Q: What are the starting sequences?

A: The target is a Campylobacterota polymerase nucleotidyl transferase domain-containing protein, possibly just one domain of it: MTKEFIINYLSEHKDEFSQKFGITKLGLFGSYVRDEAKNSSDVDILIELENNLTNIHEKKLEFKKTLEDFFHLNVDIAREKYLKPLSKQEILKEVEFV

The binder is an antibody Fv: VH: QVQLVQSGAEVKKPGSSVKVSCKASGGTFSNPYDSWVRQAPGQGLEWMGGILITLGMTNYAQKFQGRVTITADESTSTAYMELSSLRSEDTAVYYCARRLRYDSPRSNRPSLFLGIWGQGTTVTVSS VL: QSALTQPASVSASPGQSITISCTGTSSDVGDLDDVSWYQQHPGKAPKLLIFDVSERASGVSHRFSGSKSGNTASLTISGLQAEDEADYYCASVAPPSRWVFGTGTKVTVL

The predicted pose of the binder on its target:
Amino acid sequence: MTKEFIINYLSEHKDEFSQKFGITKLGLFGSYVRDEAKNSSDVDILIELENNLTNIHEKKLEFKKTLEDFFHLNVDIAREKYLKPLSKQEILKEVEFV
Amino acid sequence: QVQLVQSGAEVKKPGSSVKVSCKASGGTFSNPYDSWVRQAPGQGLEWMGGILITLGMTNYAQKFQGRVTITADESTSTAYMELSSLRSEDTAVYYCARRLRYDSPRSNRPSLFLGIWGQGTTVTVSS
Amino acid sequence: QSALTQPASVSASPGQSITISCTGTSSDVGDLDDVSWYQQHPGKAPKLLIFDVSERASGVSHRFSGSKSGNTASLTISGLQAEDEADYYCASVAPPSRWVFGTGTKVTVL
Repeated sequence: MTKEFIINYLSEHKDEFSQKFGITKLGLFGSYVRDEAKNSSDVDILIELENNLTNIHEKKLEFKKTLEDFFHLNVDIAREKYLKPLSKQEILKEVEFV
Repeated sequence: QVQLVQSGAEVKKPGSSVKVSCKASGGTFSNPYDSWVRQAPGQGLEWMGGILITLGMTNYAQKFQGRVTITADESTSTAYMELSSLRSEDTAVYYCARRLRYDSPRSNRPSLFLGIWGQGTTVTVSS
Repeated sequence: QSALTQPASVSASPGQSITISCTGTSSDVGDLDDVSWYQQHPGKAPKLLIFDVSERASGVSHRFSGSKSGNTASLTISGLQAEDEADYYCASVAPPSRWVFGTGTKVTVL
């Protein structure tokens, strides 16, 4: 599993994710984007959602499960809106949006 | 419970294509994923590819990349596997199988397994 | 070549116990923490026996049990019966979502 594989797959299916889950921005960060990932490394995904989206918790959970089932790795979904200021700074320096 | 019913046996000439259907009935899944597995006479099970039906997301085994196309029609709960440029070595029983998910207490990633199998479709390739 | 190796055949008499090994040969399958096991009688589709290493599928006899140690998963059939004569496959999922089947084991009841 490589950074390039993840980025290409997210890019290929971004429109489906937007329609199904209300995702308006989608990016990879963490160990995979830094090329530091190990066999058990989580896949760290940053998202933004449509304004006034309903059932946000359920949609985030289904998106997380969809990616985990496909990659067969743990996937952590983060929303930029809820990041603490220092974490947000560090994540935005490295994130690769698709 | 969910059942997978496949299309009937086919006899094909070398160089042609075959398209096998797999229709699901009797249940609901939020993220149905169907795998295609074949078995040549006297041989083991060989994974060909799969599709996450609601999103059309596919993954193919490298051996079949370029010859296999897996599609789905969510409105009919049907997946399709098409194998082109058939050879005698493609003579096999072709199965569809529905992937299930278990949230293992031992791991932070899901345990995936093929819990539901179609009856199989025999494809014979001969001149 | 499969990344999961099984013995080609195993045989025992009725009432005995057998163990079928499934050994990973690639870091891509990891330590087999997601292994599932399938039984296949001649002319029939495979049937799920065990998932998540040791969880028994609904309706499967308690004579079937699964375990693992390191890169090796094991299926144990206790109290062997004539209907247990079949082919047995292990499977694991390699990222991303690539299914790897074991080489298969023919069980013969003597």

Q: Where does it sit?

A: It covers helical target residues from Tyr9 to Lys20 and from Glu62 to Phe71, plus the loop at His72, Leu73 and Asn74. The site combines aromatic rings with the acidic Glu68 and Asp69. Binder residues are marked HC (heavy chain) or LC (light chain) and numbered sequentially along each; unmarked residues are the target's. All structures and changes in binding here are computed, and none has been checked by measurement.

Q: What does the first step, HC Asn108Gly with LC Ser97Thr, do?

A: It is disfavored by the calculation. In the starting design, HC Asn108 in CDR-H3 rests against Asn74, while LC Ser97 in CDR-L3 lies on Phe70 and hydrogen-bonds to it backbone to backbone. The variant has no reliable pose, so its contacts cannot show which swap is responsible.

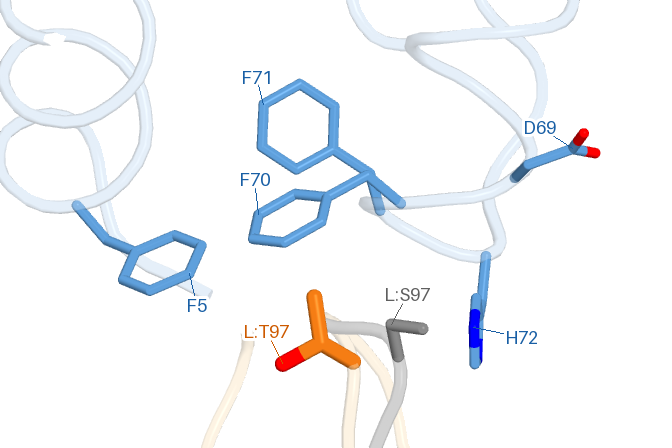
LC Ser97Thr near Phe70, Phe71 and His72, with the old side chain gray, the new one orange and target residues blue. In every panel, a dashed line is a polar contact in that particular model; the discussion ignores those that don't recur across predictions.

Q: What about HC Arg101Phe with LC Pro95Gly?

A: The calculation strongly disfavors the pair. HC Arg101 in CDR-H3 forms salt bridges with Glu68 and Asp69, and LC Pro95 in CDR-L3 touches Leu73. No dependable pose emerges. Phenylalanine cannot pair with acids and glycine may loosen the loop, so either could contribute.

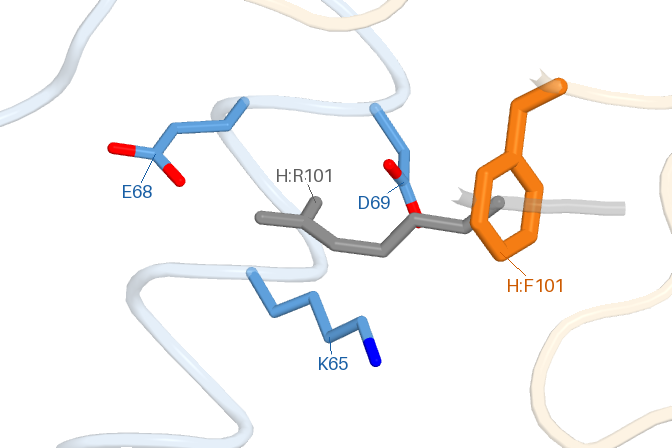
HC Arg101Phe beside Lys65, Glu68 and Asp69.

Q: And HC Arg99Gln?

A: This swap is favored by the calculation and becomes the best design so far. The CDR-H3 glutamine keeps arginine's hydrogen bond to the Asp69 backbone but gives up the salt bridge and packing there. HC Tyr33 now meets Phe70, and hydrogen bonds form from HC Leu55's backbone to His13 and from LC Ser97 to Phe70's backbone, though HC Arg109 loses one to His72. With HC Arg101 already paired to Asp69, a smaller, neutral residue may let its neighbors settle better.

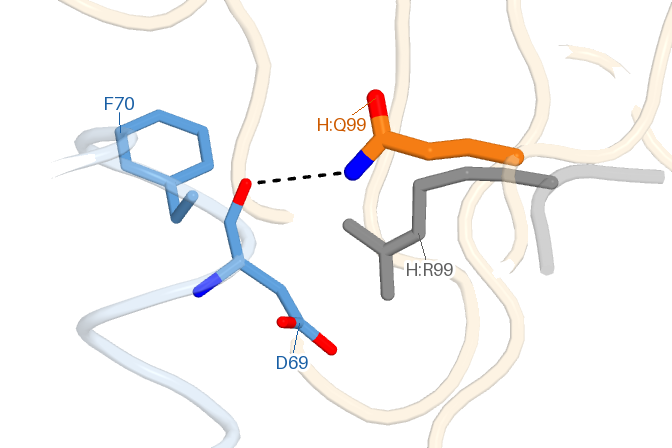
HC Arg99Gln beside Asp69 and Phe70.

Q: How does LC Ser27His/Pro95Asp fare on that design?

A: It is heavily disfavored by the calculation. LC Ser27 in CDR-L1 only grazes Asn39, and histidine finds no lasting contact. The binder adopts another pose, with LC Asp95 against Pro85 instead of Leu73. A charge may suit proline's nonpolar spot poorly, but the swaps are not separated.

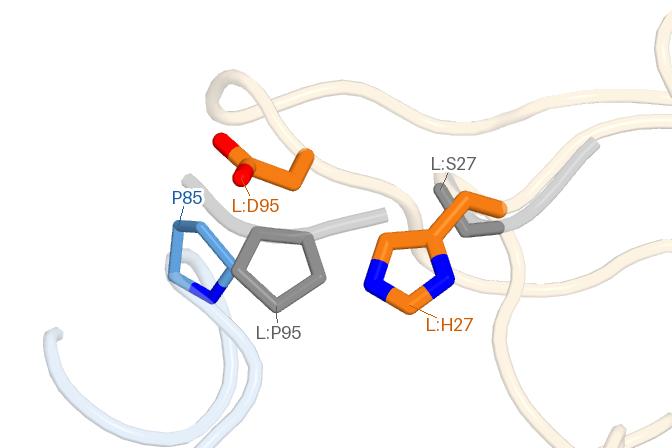
LC Pro95Asp and Ser27His, with Pro85 drawn and the old binder laid onto the new pose.

Q: What happens with LC Ser97His?

A: The calculation disfavors it. Serine hydrogen-bonds to the backbone of Asp69 and Phe70, whereas histidine only leans on Phe70. HC Leu55, Gln99 and Arg101 also lose hydrogen bonds, despite gains from HC Leu55 on Phe21 and an HC Glu74 salt bridge to Lys20. A small hydroxyl probably fits against this backbone better than a ring.

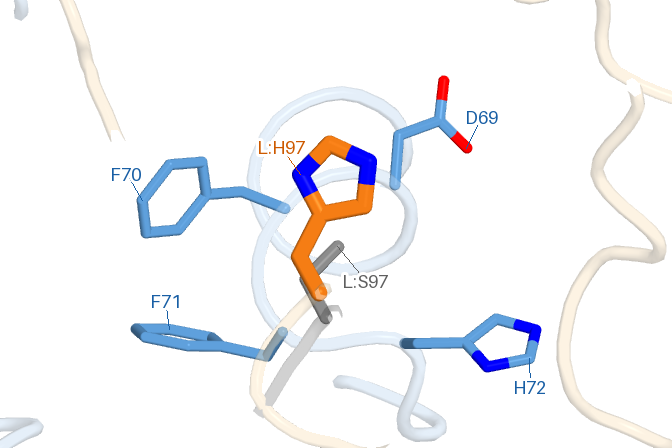
LC Ser97His beside Asp69, Phe70, Phe71 and His72.

Q: And its neighbor, LC Pro96Phe?

A: The calculation rates it about level, and it is not kept. Proline touches Met1, Phe5 and Phe71. Phenylalanine trades Met1 for Thr2 and Ile6 and adds a backbone hydrogen bond with Phe71. This nonpolar patch seems to accept either residue, and the contacts do not explain the lack of gain.

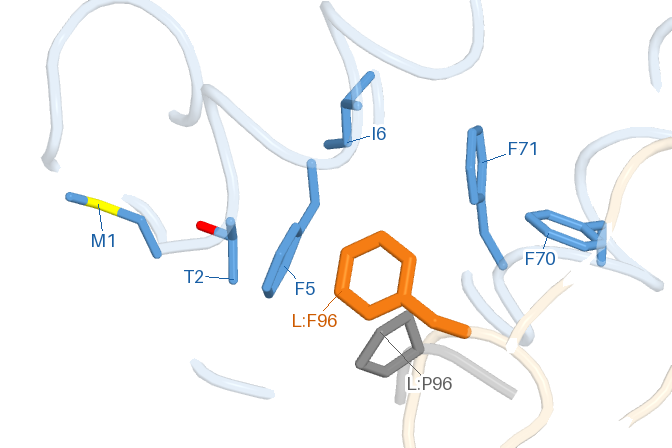
LC Pro96Phe among Met1, Thr2, Phe5, Ile6 and Phe71.

Q: What does LC Val93Thr do?

A: It is neither favored nor disfavored by the calculation, so valine stays. In CDR-L3, valine packs on His72 and hydrogen-bonds to it through its own backbone. Threonine appears in a different pose, touching Leu86 with a backbone hydrogen bond to Lys84, so the tie says little about a hydroxyl beside His72.

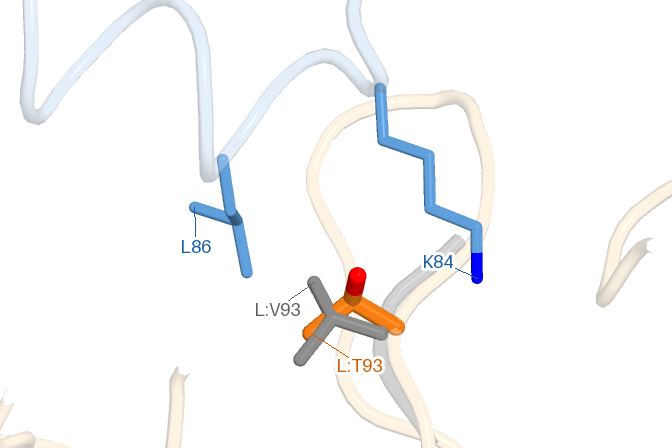
LC Val93Thr near Lys84 and Leu86, with the old binder laid onto the new pose.

Q: How about HC Arg101Ile/Pro110Gln?

A: This step is strongly disfavored by the calculation. HC Arg101 hydrogen-bonds to the Lys65 backbone besides pairing with the acids, and HC Pro110 rests on Glu68 with its backbone bonded to His72. The variant's placement is uncertain. Losing the charge, proline's stiffness or both could unsettle CDR-H3.

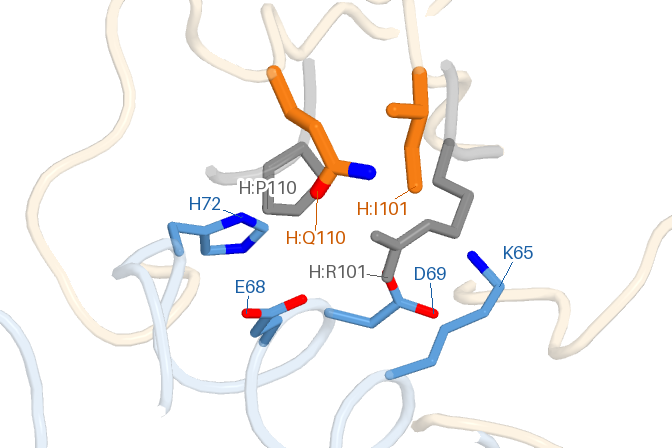
HC Arg101Ile/Pro110Gln near Lys65, Glu68, Asp69 and His72.

Q: What comes of HC Tyr33Ile?

A: The calculation favors it, and it joins HC Arg99Gln in the best design so far. In CDR-H1, tyrosine touches Phe70, while isoleucine packs on both Asp69 and Phe70. HC Leu52 also reaches Phe70, and HC Asn108 gains a hydrogen bond to Asp42. A compact, branched side chain may allow a closer fit around the target's ring.

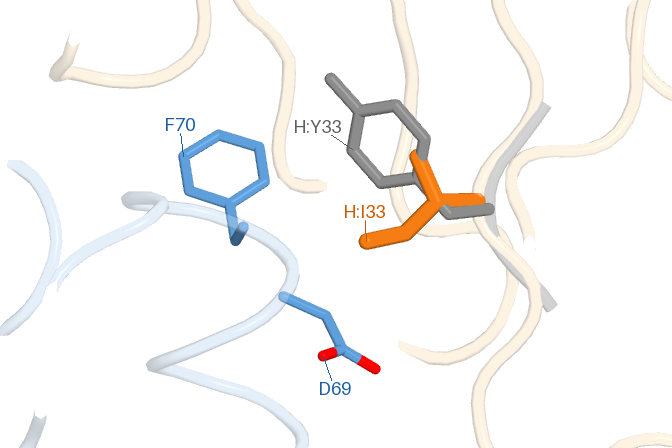
HC Tyr33Ile beside Asp69 and Phe70.

Q: And HC Arg101Tyr with LC Ser97Tyr?

A: Together they are sharply disfavored by the calculation, and no trustworthy pose results. Tyrosine cannot reproduce HC Arg101's salt bridges, and it may be too bulky where LC Ser97 bonds to the Phe70 backbone. Their separate effects are unknown.

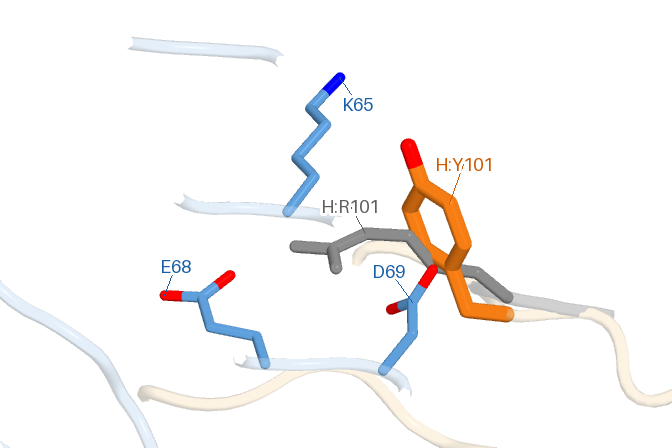
HC Arg101Tyr near Lys65, Glu68 and Asp69, with the variant laid onto the earlier design's pose.

Q: What about HC Gly56Ser with LC Val93Tyr?

A: The calculation disfavors this by a wide margin. HC Gly56 in CDR-H2 just brushes His13, and LC Val93 sits against His72. Both swaps add bulk, so crowding is plausible, but without a settled pose that remains a guess.

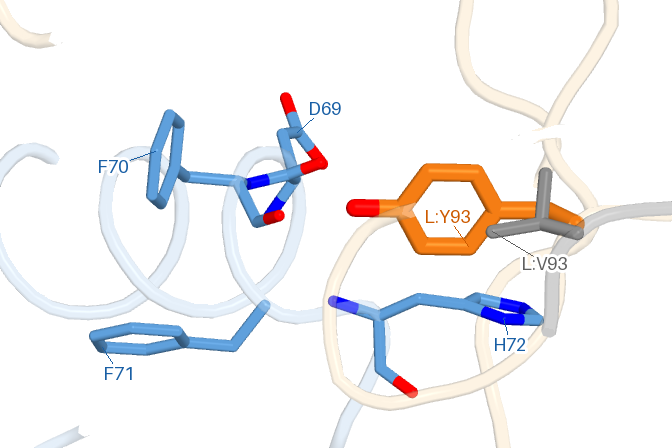
LC Val93Tyr near Asp69, Phe70, Phe71 and His72, with the variant laid onto the earlier design's pose.

Q: How does HC Thr54Ser/Asn59Lys fare?

A: The pair is favored by the calculation, and both swaps enter the best design so far. In CDR-H2, HC Thr54 hardly reaches Lys20, whereas serine packs against it. HC Asn59 only skims Phe5, Tyr9 and Phe70, while lysine lies along Phe70 and hydrogen-bonds to its backbone. LC Pro95 shifts from Leu73 to Asn39, and LC Ser97 picks up Phe71. Lysine's reach may help, but neither swap can take the credit alone.

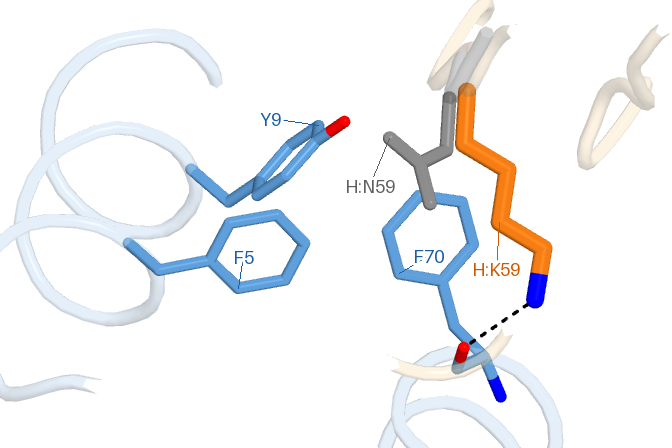
HC Asn59Lys near Phe5, Tyr9 and Phe70.

Q: What does HC Arg109Gln do?

A: It is strongly disfavored by the calculation. This CDR-H3 arginine stretches along His72, Leu73 and Asn74 and hydrogen-bonds to the His72 backbone, but glutamine retains only Leu73. Although HC Pro110 gains packing on His72, HC Ile33 and Leu52 leave Phe70 and LC Pro95 leaves Asn39. Arginine's length and hydrogen bond appear to steady the wider interface.

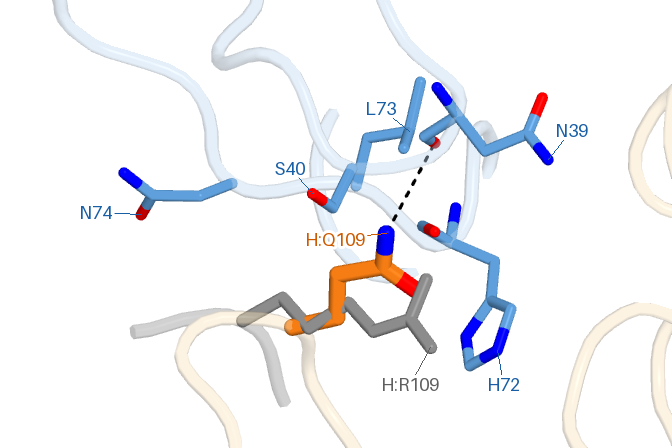
HC Arg109Gln near Asn39, His72, Leu73 and Asn74.

Q: And HC Ser54Val/Arg101Lys?

A: Here the calculation strongly disfavors the change and offers no reliable pose. Valine puts a branched, nonpolar group where HC Ser54 meets Lys20. Lysine keeps HC Arg101's charge but lacks the broad guanidinium group suited to engaging Glu68, Asp69 and the Lys65 backbone together. Either swap could account for the drop.

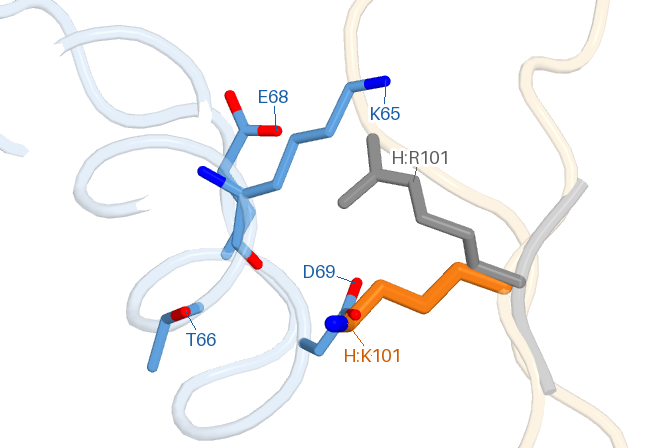
HC Arg101Lys near Lys65, Thr66, Glu68 and Asp69, with the variant laid onto the earlier design's pose.

Q: What happens with HC Leu52Met and LC Ser97Leu?

A: They are disfavored by the calculation. HC Leu52 in CDR-H2 spans Thr66 and Phe70, while methionine holds only Thr66. LC Leu97 packs on Phe70 instead of Phe71 and bonds to it backbone to backbone, having no hydroxyl. LC Val93 and Pro96 gain contacts with His72 and Phe71 respectively, but HC Ile33 loses Phe70, HC Lys59 loses its hydrogen bond and LC Pro95 loses Asn39. The pair seems to disturb the arrangement around Phe70.

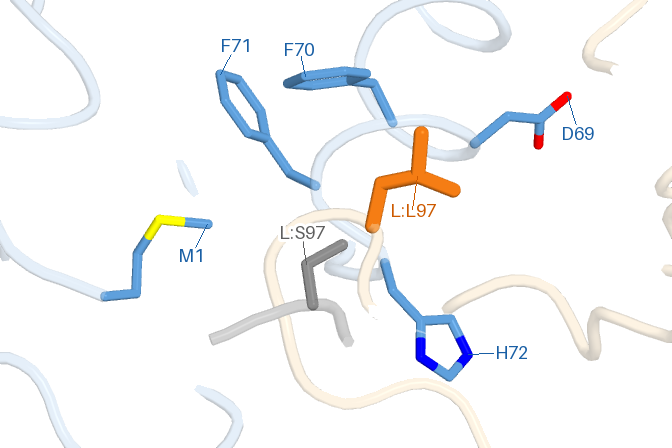
LC Ser97Leu near Asp69, Phe70, Phe71 and His72.

Q: Which design is best overall?

A: The one carrying HC Tyr33Ile/Thr54Ser/Asn59Lys/Arg99Gln, with LC unchanged. The calculation favors it greatly over the start, and its predicted interface is confident.

Its sequence is: VH: QVQLVQSGAEVKKPGSSVKVSCKASGGTFSNPIDSWVRQAPGQGLEWMGGILISLGMTKYAQKFQGRVTITADESTSTAYMELSSLRSEDTAVYYCARQLRYDSPRSNRPSLFLGIWGQGTTVTVSS VL: QSALTQPASVSASPGQSITISCTGTSSDVGDLDDVSWYQQHPGKAPKLLIFDVSERASGVSHRFSGSKSGNTASLTISGLQAEDEADYYCASVAPPSRWVFGTGTKVTVL

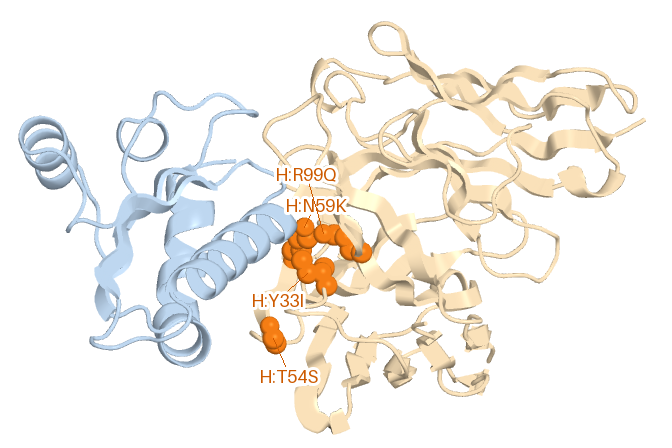
The whole final complex, with the target pale blue, the binder pale orange and side chains that differ from the start as orange spheres.

Q: What does this target want from a binder?

A: The predictions favor surrounding Phe70 with aliphatic side chains, HC Ile33, Leu52 and Met57, while offering hydrogen bonds to the backbone of Asp69, Phe70 and His72. Those come from a neutral HC Gln99, a small LC Ser97 and the long HC Lys59 and Arg109. HC Lys59 is favored together with a small serine at HC 54.

Glu68 and Asp69 appear best served by HC Arg101, although its replacements all come with another swap. HC Leu55 and Met57 cover Phe17, HC Asn31 hydrogen-bonds to Glu62 and Thr66, and LC Asp34 to His72. LC 96 tolerates proline or phenylalanine.

The predictions argue against shortening HC Arg109 to glutamine, adding bulk at LC 97, or keeping tyrosine at HC 33. They also disfavor arginine at HC 99 despite its salt bridge, which suggests that close fit matters more here than extra positive charge.